Ranking minibinder variants against a histidine triad protein

The target is the cell-cycle regulation histidine triad protein from Bacillota.

Target sequence: MQDCVFCHVELEPKQRIVLENEHCMFLQLDTQEIPGAGVLVTKAHRESVFDLTPEEWNAVQPLLLQVKAYMEEAYRPDGYNIGWNCGAVGGQTLSHAHLHVLPRYADEFYAGKGIRHLYRSPENRRASASSGEQPE

Starting binder sequence: NRPTLTESEVRAYGQREGERIKRENAEKYRGARIKVVISGDYAYAFFIYPNERIRADLVIENFELVPQ

Predicted structure:
Amino acid sequence: MQDCVFCHVELEPKQRIVLENEHCMFLQLDTQEIPGAGVLVTKAHRESVFDLTPEEWNAVQPLLLQVKAYMEEAYRPDGYNIGWNCGAVGGQTLSHAHLHVLPRYADEFYAGKGIRHLYRSPENRRASASSGEQPE
Amino acid sequence: NRPTLTESEVRAYGQREGERIKRENAEKYRGARIKVVISGDYAYAFFIYPNERIRADLVIENFELVPQ
């Protein structure tokens, strides 16, 4: 895709390729917002993780282990969240499959809160599933 | 079955094999330096290019690390 920053990494000047293999690469932005955070993407344009070929999927696992080794060396995280956002409702904002790799640190305000923290919040109820009273 | 190795032995092996691979594929690895990184049950020879891009084309596995 001509406008995809994962198909054409140079379209985002703050983005750099950190690691790669035949089918995948690990990208980071040169920002201070989330030190060490990045995305593992396929080189081919696939809209979601469900569209990866078996060869592309099999390339994810070894690159992810290399990313972990790199992260241990560069950032010494205390843990990780990794995940694919799929579809707009799942929070996918770019239509090129990307696996978030989020290093976590014991001194974070939210240390110990996982990816389900916001998902399970009372505010995240479905309108169709809730008919009870709401706190004011 | 699985040889028991020191960190020093793993690093030396990784450096030697990484240098061999670089020599045999000189254009692919032009300008890259080699760093051996141990993580869990694996060791990698990271080929680090001048722009800091990394390829980990050598994986070292099937060993047990002697505790330090």

All structures and binding effects here are computed rather than measured, and would need confirming by experiment.

1. The starting binder, our first parent sequence, receives Arg53 to Trp and Ala56 to Glu. In strand 4, Arg53 touches target Ile17 and salt-bridges to Glu20, while Ala56 rests on target Gln66. The variant is predicted to associate far less readily, and no reliable complex emerges. Losing the bridge or crowding Gln66 could be responsible.

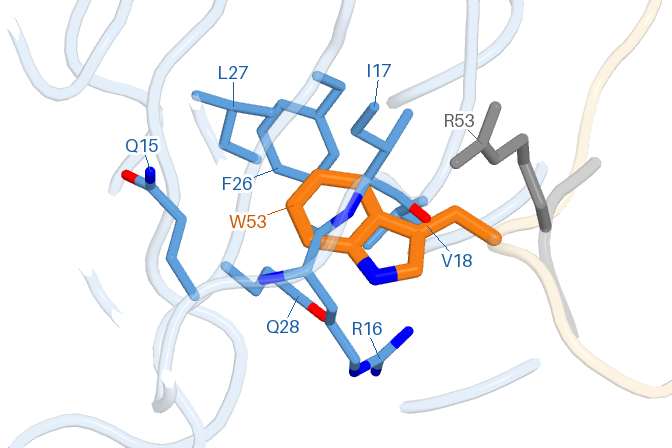
Arg53 to Trp overlaid on the parent's pose near target Ile17 and Val18, with the old side chain gray, the new orange and target residues blue. The close-ups each come from a single predicted structure, whose polar contacts are dashed; the text goes by what most predictions agree on, which may be fewer bonds.

2. Next come Lys35 to Arg and Ile54 to Asn. Lys35, in strand 2, pairs with target Glu73. Ile54 makes backbone hydrogen bonds with target Val18 and Glu20 and nestles against Leu19 and Tyr70. Versus the parent sequence, predicted binding is far worse, with no dependable pose. A polar amide may suit that hydrophobic patch poorly, though Arg35 could contribute.

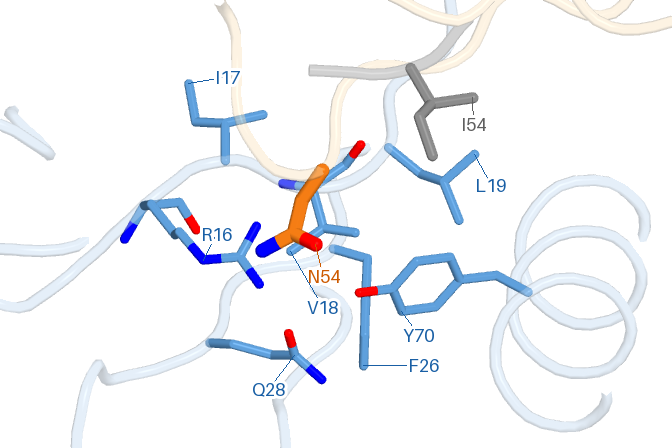
Ile54 to Asn overlaid on the parent's pose, near target Val18, Leu19 and Tyr70.

3. Ile54 to Ser changes only the residue lying against target Leu19 and Tyr70. It yields a looser predicted binder whose placement is uncertain. Small, polar serine probably cannot replace isoleucine's hydrophobic packing.

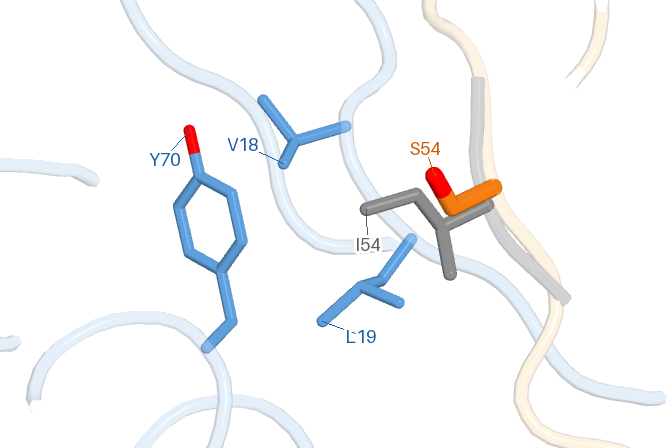
Ile54 to Ser, with target Val18, Leu19 and Tyr70.

4. This variant combines Ser39 to Lys and Glu52 to Lys. Ser39, in strand 2, touches target Ala69 and hydrogen-bonds to Glu72; Glu52 only grazes target Val18. The pair makes computed binding much weaker, leaving the new contacts unresolved. Lysine may be too long for position 39, but the charge reversal at 52 could also matter.

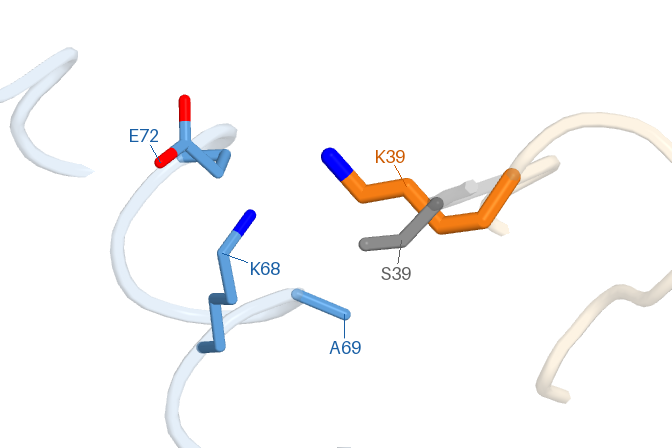
Ser39 to Lys, with target Lys68, Ala69 and Glu72.

5. Asn51 to Asp, in a loop, accompanies Phe63 to Leu, in strand 5. Neither original residue consistently touches the target. With both in place, the target is predicted to be engaged better, and this becomes the parent sequence. The replacements also lack steady contacts, so the gain is unexplained and cannot be assigned to either.

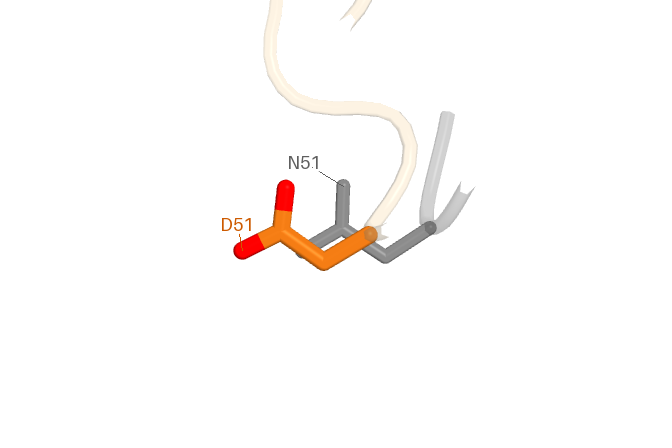
Asn51 to Asp, with no target residue close enough to draw.

6. Ser39 to Trp replaces the small residue that meets target Ala69 and Glu72. The predicted binding verdict is greatly worsened, with no trustworthy pose. The bulky indole probably crowds the target helix while sacrificing serine's hydrogen bond.

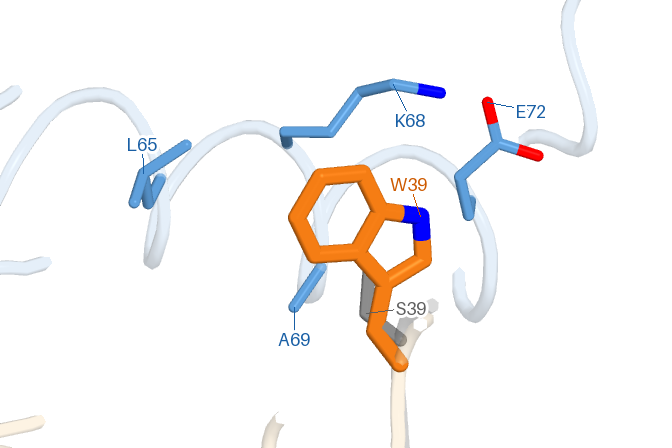
Ser39 to Trp, with target Leu65, Lys68, Ala69 and Glu72.

7. Glu52 to Pro alters a strand 4 residue that brushes target Val18. The variant is expected to associate far less readily than the parent sequence and cannot be placed reliably. Proline restricts the backbone and lacks an amide hydrogen, so it may distort the strand that pairs with the target.

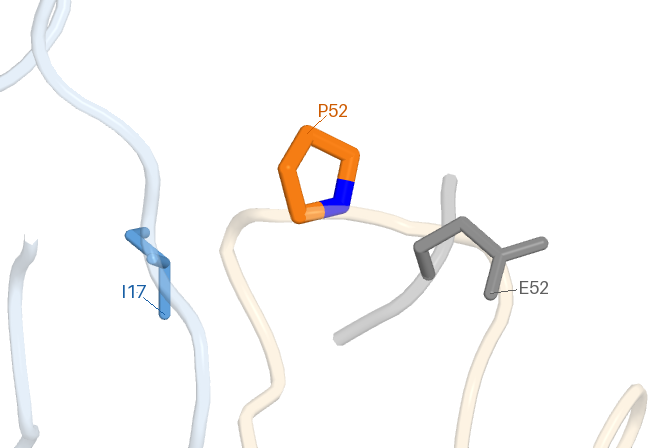
Glu52 to Pro overlaid on the parent's pose, near target Ile17.

8. Arg53 to Asn and Ile54 to Met change neighbors that together contact target Ile17 through Glu20, plus Tyr70. Versus the parent sequence, modelled binding is far worse, and the bound arrangement is unclear. Asparagine cannot keep the salt bridge, and flexible methionine may pack less neatly; either could explain the loss.

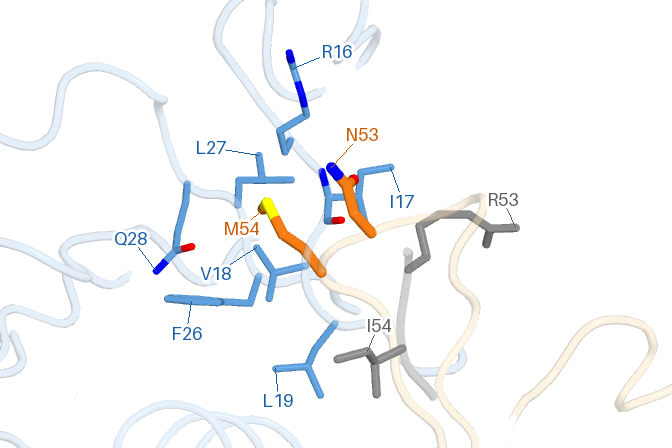
Arg53 to Asn and Ile54 to Met overlaid on the parent's pose, near target Ile17, Val18 and Leu19.

9. Tyr44 to Ser replaces a strand 3 ring that lies on target Gln66 and Ala69. It yields a looser predicted binder, without a convincing pose. Serine is probably too short to cover this stretch of helix.

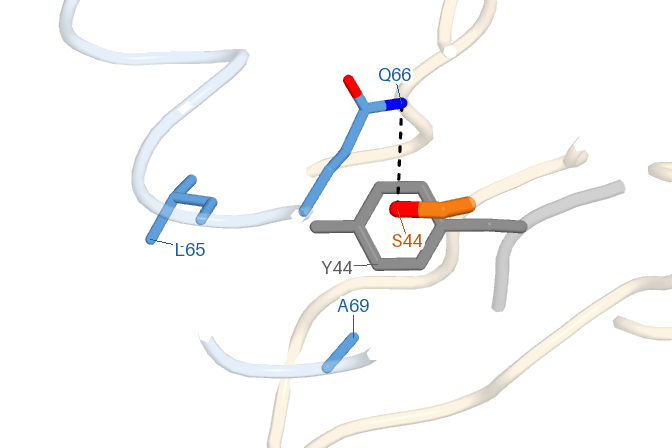
Tyr44 to Ser, with target Leu65, Gln66 and Ala69.

10. Pro3 to Ile changes a strand 1 residue with no lasting target contact. It makes predicted binding much stronger and joins the parent sequence. Ile3 has no steady contact either, so the interface offers no explanation. Isoleucine favors strands and restores a backbone amide hydrogen, which might stabilize the binder's fold.

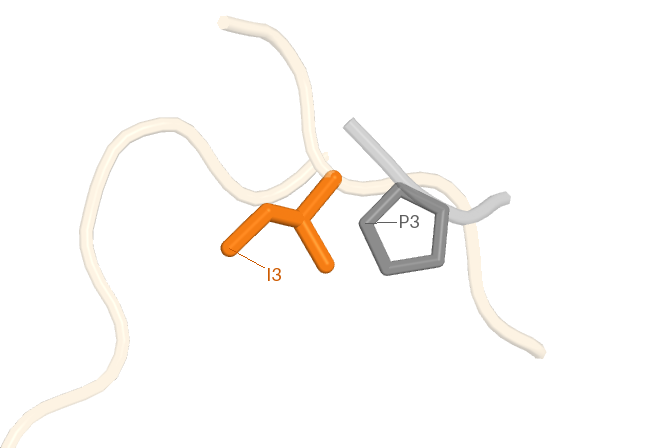
Pro3 to Ile, with the old binder overlaid on the new pose and no target residue within drawing range.

11. Ile54 to Val trims one carbon from the side chain against target Leu19 and Tyr70. With valine in place, computed engagement is far worse. Val54 keeps both contacts and the backbone bond to target Val18, but loses the one to Glu20. Elsewhere, binder Ser39 bonds to target Lys68, binder Phe46 reaches target Ala69, and binder Arg55 no longer sits near target Lys43. These apparently cannot offset weaker strand pairing and a less complete fit.

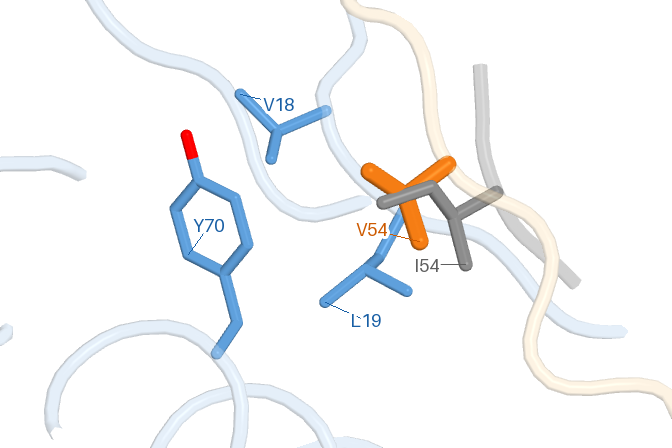
Ile54 to Val, with target Val18, Leu19 and Tyr70.

12. Arg55 to His replaces a positive strand 4 residue near the target's likewise positive Lys43. The predicted binding verdict is about steady, and the parent sequence stays. His55 touches and hydrogen-bonds to target Glu20, and the like-charge pairing disappears. These changes may count for little, perhaps because water screens the charges and competes for the bond.

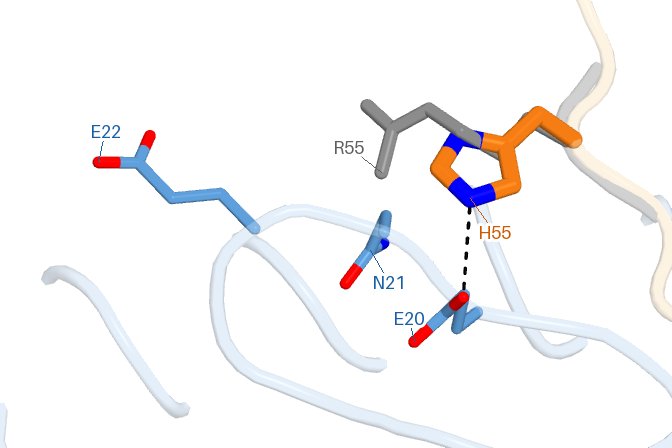
Arg55 to His, with target Glu20, Asn21 and Glu22.

13. Asp57 to Glu lengthens a strand 4 residue lacking regular target contact. The variant is predicted to associate more readily and becomes the parent sequence. Glu57 makes no steady contact itself, but binder Arg55 now lies against target Glu20 in a salt bridge, and binder Phe46 touches target Ala69. The benefit may therefore come indirectly, through repositioned side chains.

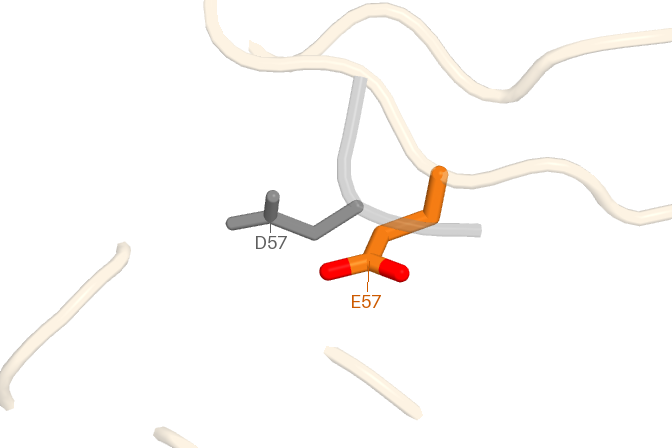
Asp57 to Glu, with no target residue near enough to show.

14. Tyr44 to Phe removes the hydroxyl from the ring on target Gln66 and Ala69, while Glu57 to Phe changes a residue without steady contacts. Versus the parent sequence, the pair is predicted to bind far worse, with no reliable pose. The hydroxyl, the acidic side chain at 57, or both may matter.

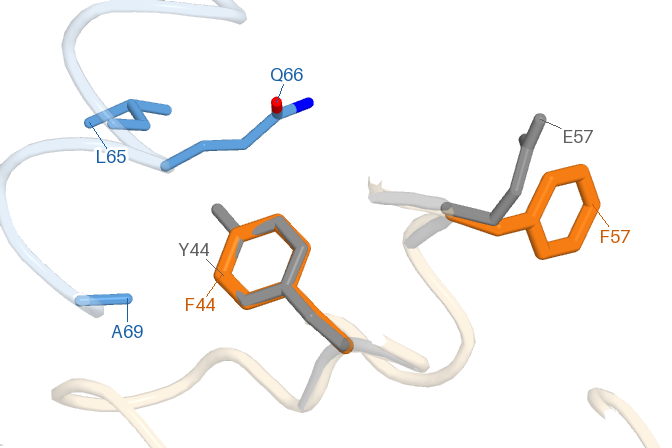
Tyr44 to Phe and Glu57 to Phe overlaid on the parent's pose, near target Leu65, Gln66 and Ala69.

15. Lys28 to Leu alters a loop residue with no persistent target contact. It yields a binder predicted to be roughly equivalent to the parent sequence and is not kept. Leu28 also stays out of the interface, which probably explains the tolerance.

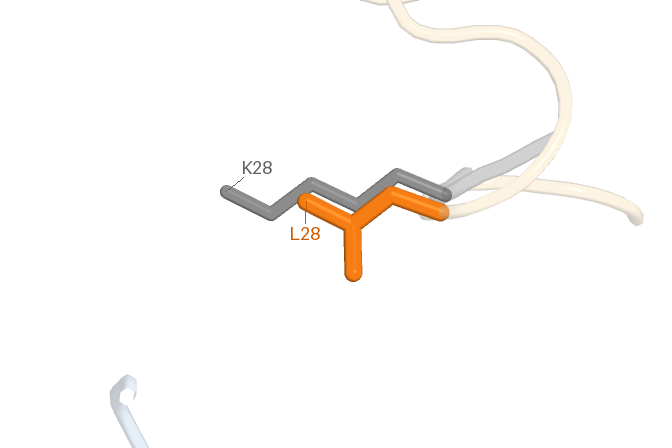
Lys28 to Leu, with no target residue close enough to draw.

16. Phe46 to Tyr adds a hydroxyl to the strand 3 ring against target Ala69 and Tyr70. It makes modelled binding much weaker. Tyr46 instead touches target Leu19 and hydrogen-bonds to the backbone of Gln66 and Tyr70. Those bonds probably fail to repay the lost packing and the cost of burying a polar group.

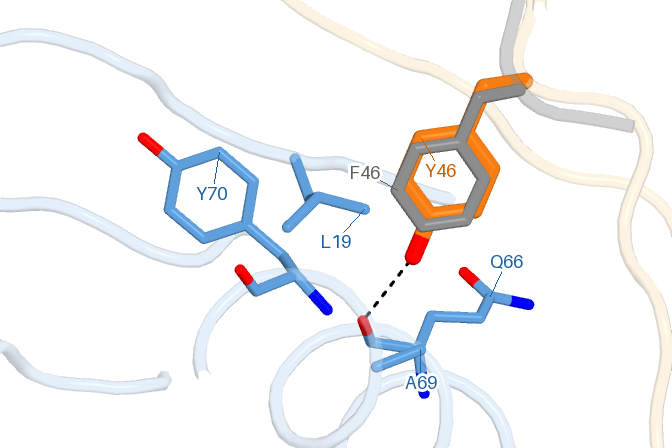
Phe46 to Tyr, with target Leu19, Gln66, Ala69 and Tyr70.

17. Ala56 to Thr enlarges the strand 4 residue resting on target Gln66. With threonine in place, the target is predicted to be engaged far worse. Thr56 still touches Gln66, and binder Ser39 gains a hydrogen bond to target Lys68, so the contacts do not explain the drop. A branched, polar side chain may fit poorly here.

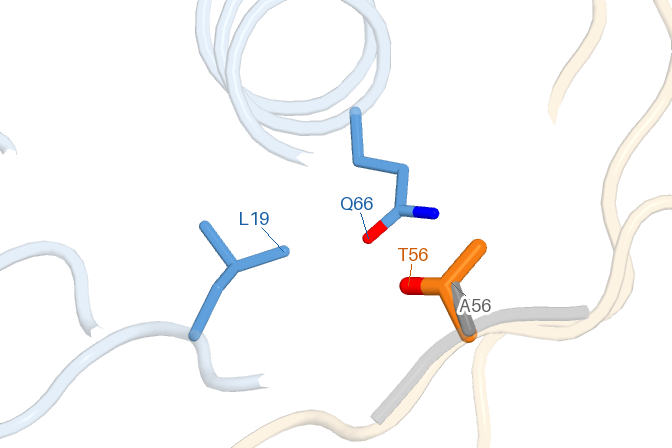
Ala56 to Thr, with target Leu19 and Gln66.

The best design overall carries Pro3 to Ile, Asn51 to Asp, Asp57 to Glu and Phe63 to Leu. It is predicted to bind far better than the start, with a confidently modelled interface.

Final binder sequence: NRITLTESEVRAYGQREGERIKRENAEKYRGARIKVVISGDYAYAFFIYPDERIRAELVIENLELVPQ

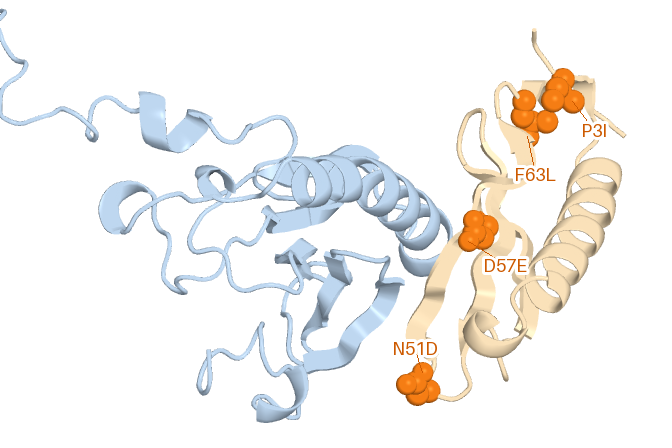
The final complex, with the target pale blue, the binder pale orange and side chains that differ from the start as orange spheres.

The predictions favor a binder whose strand 4 pairs with the backbone of target Val18 and Glu20, with isoleucine at 54 against target Leu19 and Tyr70. Binder Arg53 and Arg55 complement target Glu20, although histidine serves about equally at 55 when tested alongside Asp57.

Along the target helix, they favor binder Tyr44 over target Gln66 and Ala69, a nonpolar Phe46 against Ala69 and Tyr70, and small residues at binder positions 39 and 56: serine bonding to target Glu72 and alanine beside Gln66. Binder Lys35 pairs with target Glu73, while binder Val37 and Tyr42 add packing, though no variant isolates these three.

They disfavor proline in the binder's strands at 3 and 52, bulk at 39 or 56, a smaller or polar residue at 54, and a hydroxyl on the ring at 46. Every retained mutation lacks steady target contact, so the predictions favor preserving the contact residues and refining the scaffold around them.